The surface that the binder covered on its target, tRNA pseudouridine synthase A from Chloroflexota, ran from a helix, across a short loop and onto a set of strands, mixing hydrophobic side chains with polar and charged ones. The binder was a nanobody of 118 residues.

Target sequence: MTSLSGSVVMKVASIIEYDGSKYHGFQYQMELSTIQGELENSIEKLTGEKVRVSGAGRTDAGVHASGQVITFNLKSTADFTSIAGGINHYLPDDIALKSTYRVEDMFDPRRDAVSRIYRYKIWNSSVRTPLMRGVTAQIRGDLDLLEMKKGADIYLGAHDFAKFSSPLSMDGASTVRRIISSVISQKGNIIEYRVEGNAFLPHQVRRMVGALVDVGRKMISTEDLTRMIDCNSDKIAHSVPPQGLNLEEVRYDGFPPLKQNLSCLA

Starting nanobody: EVQLVESGGGLVQPGGSLTLSCAASGFTFIFAQMAWYRQAPGKKRELVAGIGLFGGTSYMDSVKGRFTISRDNAKNSVYLQMNSLRAEDTAVYYCAARPADDLDTEYWGQGTLVTVSS

Folding the sequences together gives this model.
């Protein structure tokens, strides 16, 4: 598409995947390697433009994503169909754009998100797992899976999750979040927790998993967990290792653009 | 074969009530999170309510206080009681299931139409 006068701005959205193990989180931090920083550097190398990349969610240091959503604005006249391939060429091999779309100028990846889906993987065995060590947290000892499943059910609905966040990261905003789906599964030595919520507080999912592990170890009861989500307890949930966590998907109304409704193209 | 069969849809006046039912078969119902979704014409499908294995519930904001999701494990059924219905509740309502033994799979029913009009 030809630029009209160099004042035309195109907003681009991408679904991205990253292995977070070498990064200090998604959000840019001076002097630290971050996902946002690598994206911005690679876009600049391709286009010559310094852009700000916005993301749907700030993943913590060491946390992975298979479905993070980002946006950035370009003034370039570069062919849109080659942009993703070009950016991927400059990105480190642990970060990739999986799909890329032109979106309306008003699209906001954080504000417009309807929900986020996270998955946490536990390797429950006394024997370590070299092949899965980068994407699981090892938890030794027997876990009462039935009680953990009851705990996951308790999270459903709107609750005050203040006890499931870092105190230093709160800014006085609401700590109430709505959990839409909360399910535990086991296959062999892998225990998985999949949670969907409208939004999450900093460290919230990892602390929710930490409390479920404590339930599984019988260190706290499901009644104790109920008191924590209603802030009727002095206990603060501990966080589990970040490498077990994956931001799997961010859901929107109207993004990605529907796989063709042929009435729009015919 | 997994089946989710919705029933109970129909035409109702504003302020009225309906109860939707979903009969499930072909999977272990007691180990599935169940949900109701709806899709109005020209809109994307949206989550209305969800219910966990042990009765935990979640609702979208616009229906909270008016709609109640419940399950009957003996009948392998999930219900949506819809009260104080409004024109904007008009949609096709779908039953959905996410089994705990396969977190990558979600099953869907065929849907039942609810129309709220005078």

Residues are numbered sequentially along each chain, with no antibody scheme. At the start, the nanobody's CDR2 loop lay against the helix around target D153, CDR1 reached the strand around target S181, and CDR3 sat near target R119 and R194. Every structure and every change in binding here was computed, and none was measured. Each candidate carried one mutation and was compared with the best design up to that point, which we'll call the baseline.

## Candidate 1: G55I

If the binder underwent G55I, the prediction went, its complex with the target would form far less readily. G55, in CDR2, had hydrogen bonded to target D153 through its backbone. With isoleucine there, the nanobody could not be placed reliably, so we had no new contacts to read. A branched side chain may have crowded the loop, or ruled out a backbone shape that glycine adopts easily.

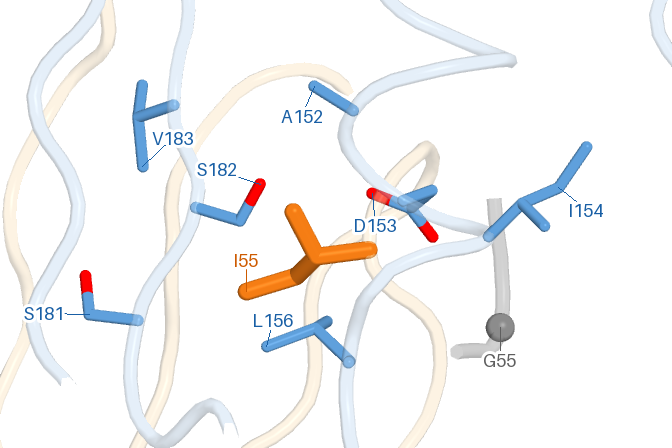
G55I laid onto the baseline pose, with the old residue in gray, the new side chain in orange and target residues, including D153, I154 and L156, in blue. These views use one predicted model apiece and draw its polar contacts as dashes; the text follows the consensus of the predictions, so the two can differ.

## Candidate 2: F54Y

F54Y was flagged as probably indistinguishable from the baseline in predicted binding. This CDR2 phenylalanine rested against L146, K149, K150 and D153 on the target helix, with its backbone bonded to D153. Tyrosine did all the same things. Its ring apparently served equally well, the hydroxyl brought no evident benefit, and F54 stayed.

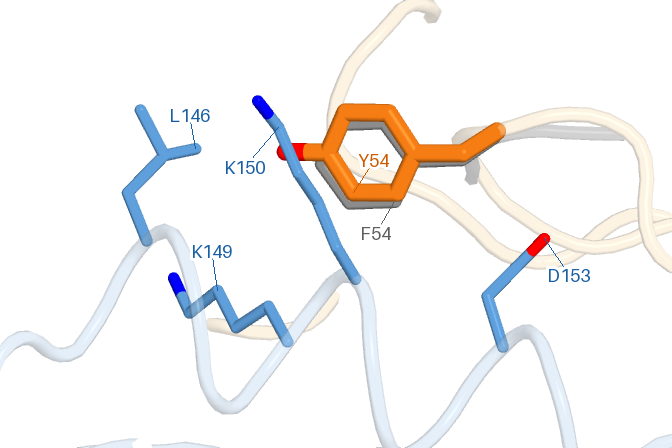
F54Y beside target L146, K149, K150 and D153.

## Candidate 3: S58K

S58K seemed to diminish modelled affinity sharply. The small CDR2 serine had donated a hydrogen bond to the backbone of target I179, and the lysine variant gave no trustworthy pose. Lysine may have been too long for the space, and its positive charge may have been unwelcome near target R178.

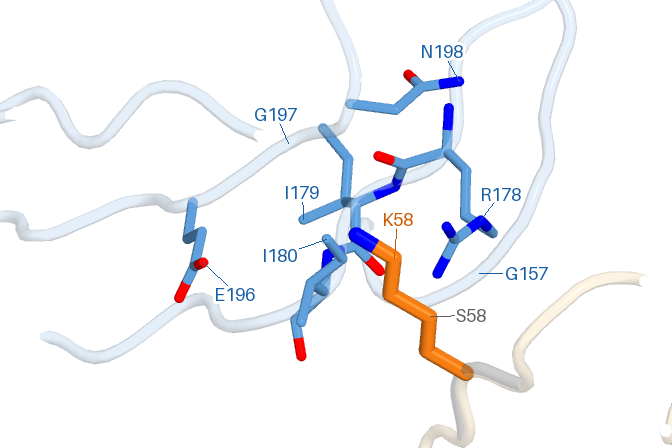
S58K laid onto the baseline pose near target G157, R178, I179 and I180.

## Candidate 4: G56N

When introduced into this binder, G56N improved predicted binding to the target. Glycine at this CDR2 position had offered target D153 only a backbone hydrogen bond. Asparagine kept that bond, added one from its side chain and settled against the aspartate. An amide is a natural donor to a carboxylate, and this fuller engagement plausibly explained the gain. The candidate became our baseline.

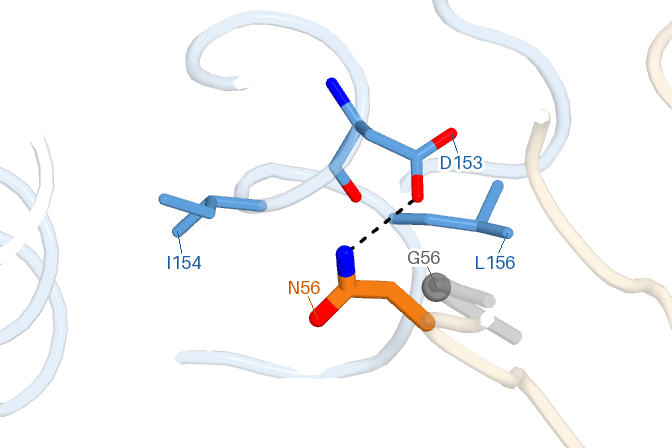
G56N with target D153, I154 and L156.

## Candidate 5: R98L

The computed verdict on R98L was a probable improvement. In the baseline, this CDR3 arginine had a mixed situation: it hydrogen bonded to target S181 and formed a salt bridge with E196, but it also sat close to the target's positive R194 and R251. Leucine gave up the polar contacts and lay against target V183 and R194.

Elsewhere, binder L103 gained a backbone hydrogen bond to target R119 and lost touch with E192, while binder Q33 lost its hydrogen bond to target S181. Relief from repulsion, together with the nonpolar packing, seems to have outweighed the losses. R98L joined G56N in the baseline.

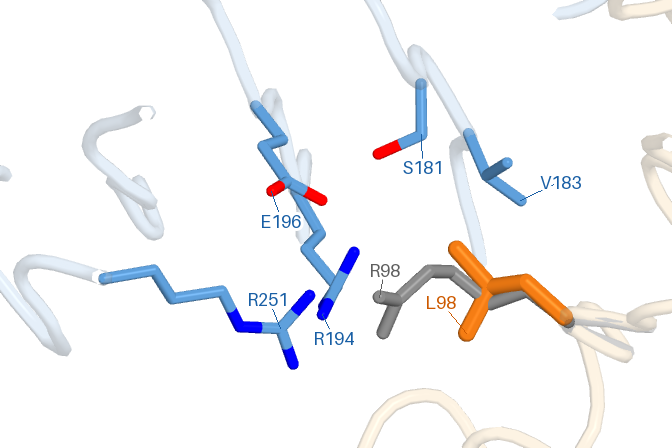
R98L among target S181, V183, R194, E196 and R251.

## Candidate 6: E106D

If the binder took on E106D, its complex was expected to form much less readily. E106, in CDR3, had made salt bridges with those same target arginines, R194 and R251, despite the negative E196 nearby. Aspartate kept the charge but was one methylene shorter, and no dependable pose emerged. The likely lesson was that the charge needed glutamate's reach to meet its partners.

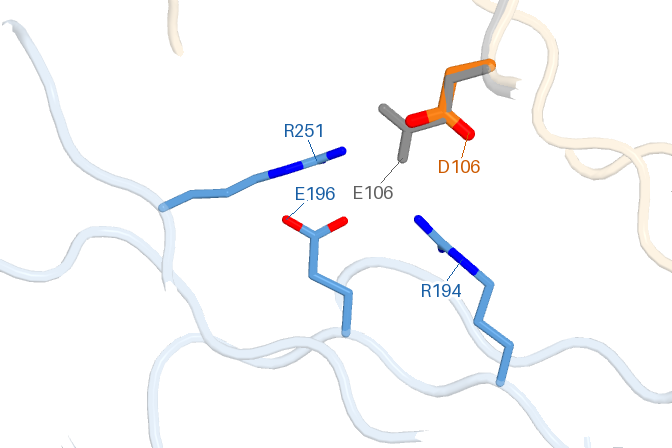
E106D overlaid on the baseline pose with target R194, E196 and R251.

## Candidate 7: L103W

The prediction flagged L103W as probably far looser than the baseline. This CDR3 leucine had nestled against target V183, S185 and R194, with backbone hydrogen bonds to R119 and R194. With tryptophan, the nanobody shifted. The new residue touched target R119, S185 and E192, the backbone bonds disappeared, and binder Q33 came away from target V183. The large ring apparently could not fit without disturbing the contacts around it.

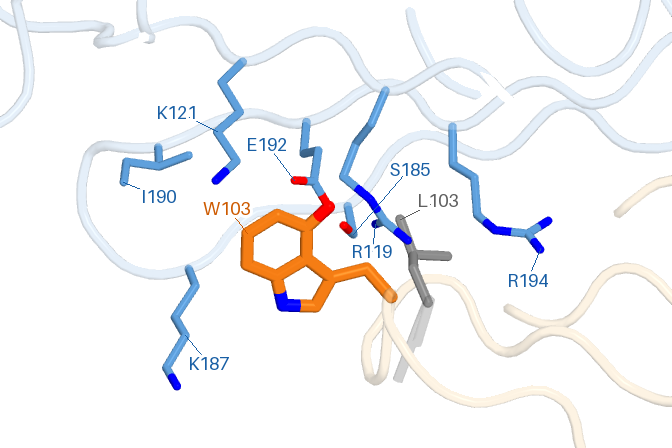
L103W with target R119, S185, E192 and R194.

## Candidate 8: L103E

L103E appeared to cut predicted affinity severely. Where leucine had covered target V183 and its neighbours, glutamate left the nanobody without a convincing placement. We might have expected an acid to suit target R119 and R194, but the cost of putting a charge where a hydrophobic side chain had fitted was presumably greater.

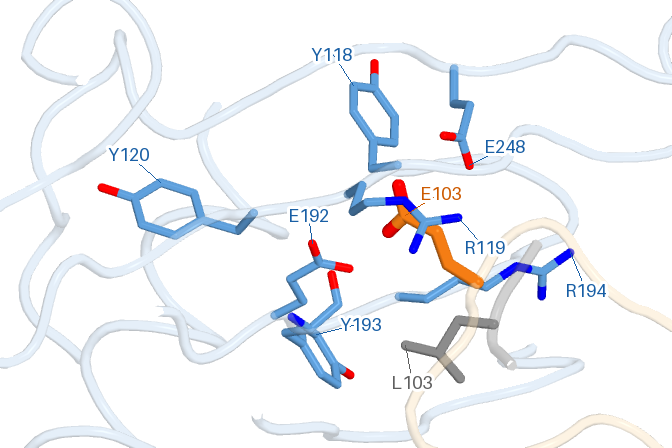
L103E laid onto the baseline pose near target R119, E192, R194 and E248.

## Candidate 9: L103R

Once introduced, L103R greatly impaired modelled binding. Again the pose was too uncertain to interpret. Arginine probably sacrificed leucine's fit on the strands while bringing positive charge toward target R119 and R194. Taken with tryptophan and glutamate, it suggested that the site preferred an uncharged side chain of moderate size, and L103 remained.

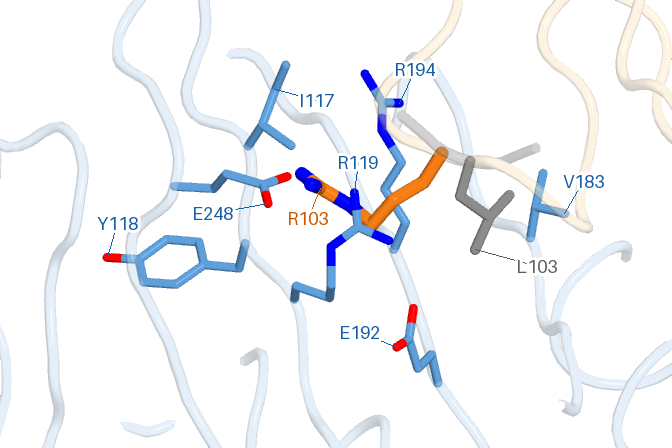
L103R overlaid on the baseline pose with target R119, V183, E192 and R194.

## Candidate 10: F54N

For F54N on this target, the forecast was a probable impairment, and a large one. Phenylalanine had spread across target L146, K149, K150 and D153, whereas the asparagine variant could not be positioned with confidence. Leucine and the long stems of lysines offer a greasy surface that a small polar amide covers poorly. Since tyrosine had been tolerated, the broad ring looked like the important feature.

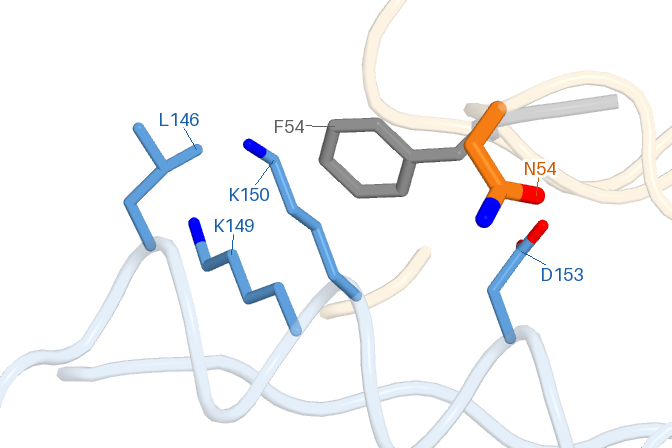
F54N laid onto the baseline pose beside target L146, K149, K150 and D153.

## Candidate 11: S58V

If the binder underwent S58V, its complex was predicted to form more readily. In the current baseline, this CDR2 serine merely touched target L156 and no longer showed its bond to I179. Valine contacted target L156, G157, R178 and I180, and binder N56 also came to rest against L156.

Recall that lysine had fared badly at this position. Together, the results suggested a small hollow that suited a compact hydrophobic group better than a long charged one. S58V was carried forward with G56N and R98L.

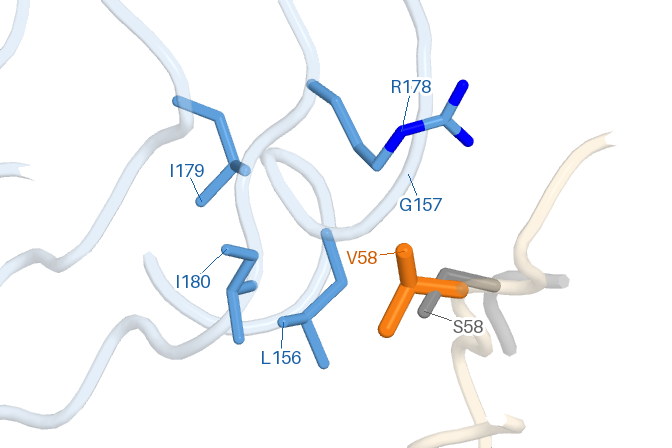
S58V among target L156, G157, R178 and I180.

## Candidate 12: G55N

G55N was flagged as probably much looser than the baseline in computed binding. The glycine had still been bonded through its backbone to target D153, and replacing it again left no credible pose. Both a hydrophobic and a polar replacement had now done poorly, which pointed to a need for glycine's flexibility or tiny size, even though asparagine had helped just next door.

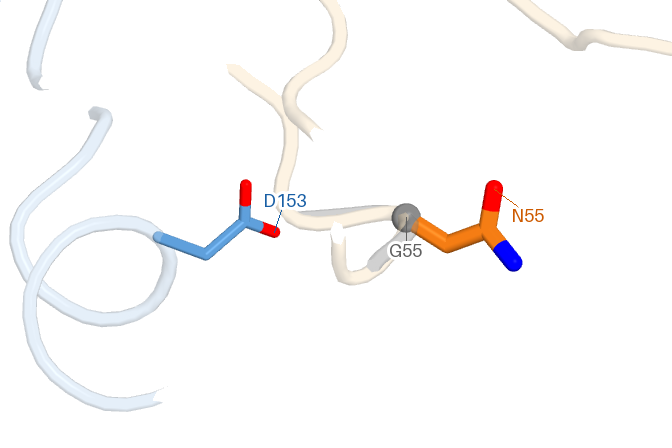
G55N overlaid on the baseline pose beside target D153.

## Candidate 13: Q33I

Q33I seemed to weaken expected affinity greatly. This CDR1 glutamine had lain against target L156, S181 and V183 while hydrogen bonding to the backbone of I180 and S182. The variant yielded no reliable arrangement to inspect. Isoleucine can pack, but its side chain cannot bond to exposed backbone on a strand, so losing the amide was the likely problem.

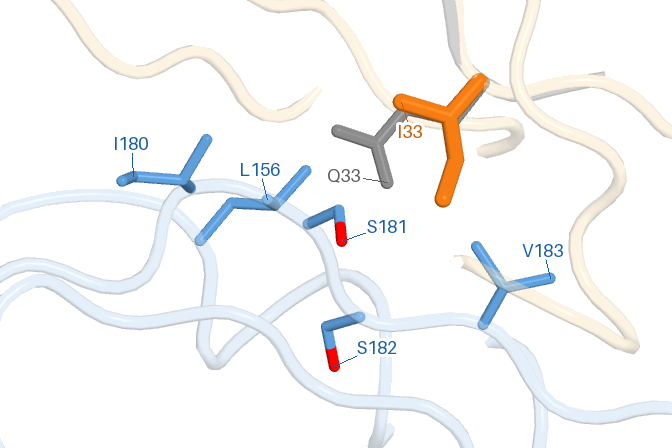
Q33I laid onto the baseline pose with target L156, I180, S181, S182 and V183.

## Candidate 14: N56S

When introduced into this binder, N56S had essentially no effect on predicted binding. Asparagine in this baseline made a backbone hydrogen bond to target D153 and leaned on D153 and L156, though its earlier side-chain bond was no longer seen. Serine preserved those contacts and added hydrogen bonds to the side chain and backbone of D153. Meanwhile, binder Q33 lost contact with target L156, and binder V58 with target I180. The gains and losses may have cancelled, and N56 was retained.

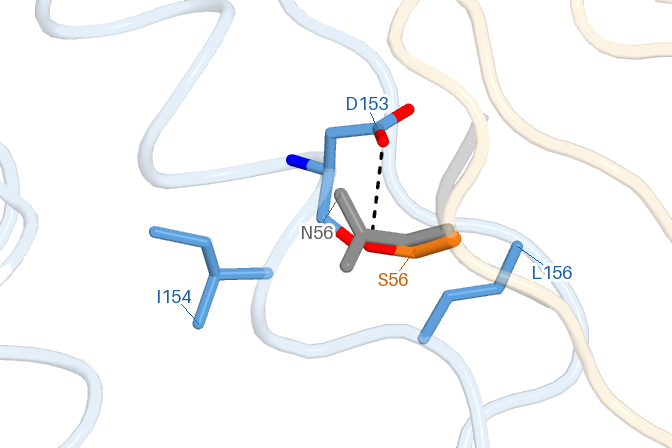
N56S with target D153, I154 and L156.

## The resulting design and what the target wants

The best design overall was candidate 11, which carried G56N, S58V and R98L. Its predicted binding was far better than that of the starting nanobody, and its interface was modelled with confidence.

Final nanobody: EVQLVESGGGLVQPGGSLTLSCAASGFTFIFAQMAWYRQAPGKKRELVAGIGLFGNTVYMDSVKGRFTISRDNAKNSVYLQMNSLRAEDTAVYYCAALPADDLDTEYWGQGTLVTVSS

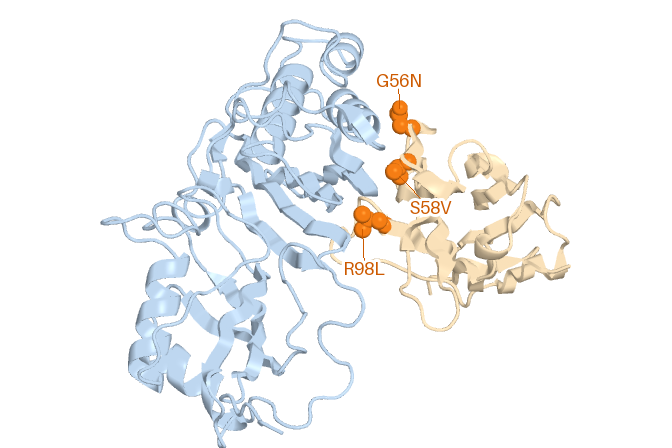
The whole final complex, with the target in pale blue, the binder in pale orange and the side chains that differ from the start as orange spheres.

So what did the predictions favor? Along the helix, they favored a CDR2 whose backbone, from 53 through 56, hydrogen bonded to target D153. That loop did best with an aromatic ring at 54, glycine at 55 and a small polar residue, asparagine or serine, at 56. At binder position 58, a compact hydrophobic valine suited the surface around target L156 and I180.

On the strands, they favored glutamine at binder position 33 to bond with the target's backbone, and leucines at 98 and 103 to cover target V183 and R194. Binder E106 supplied a negative charge long enough to reach target R194 and R251. Binder D61 and D104 also formed salt bridges, with target R178 and R119 respectively, although no candidate tested their worth.

The things to avoid, by these predictions, were a side chain at 55, a small polar residue at 54, lysine at 58, arginine at 98, and extra bulk or either charge at 103. Removing the amide at 33 or shortening the acid at 106 was also predicted to cost a great deal.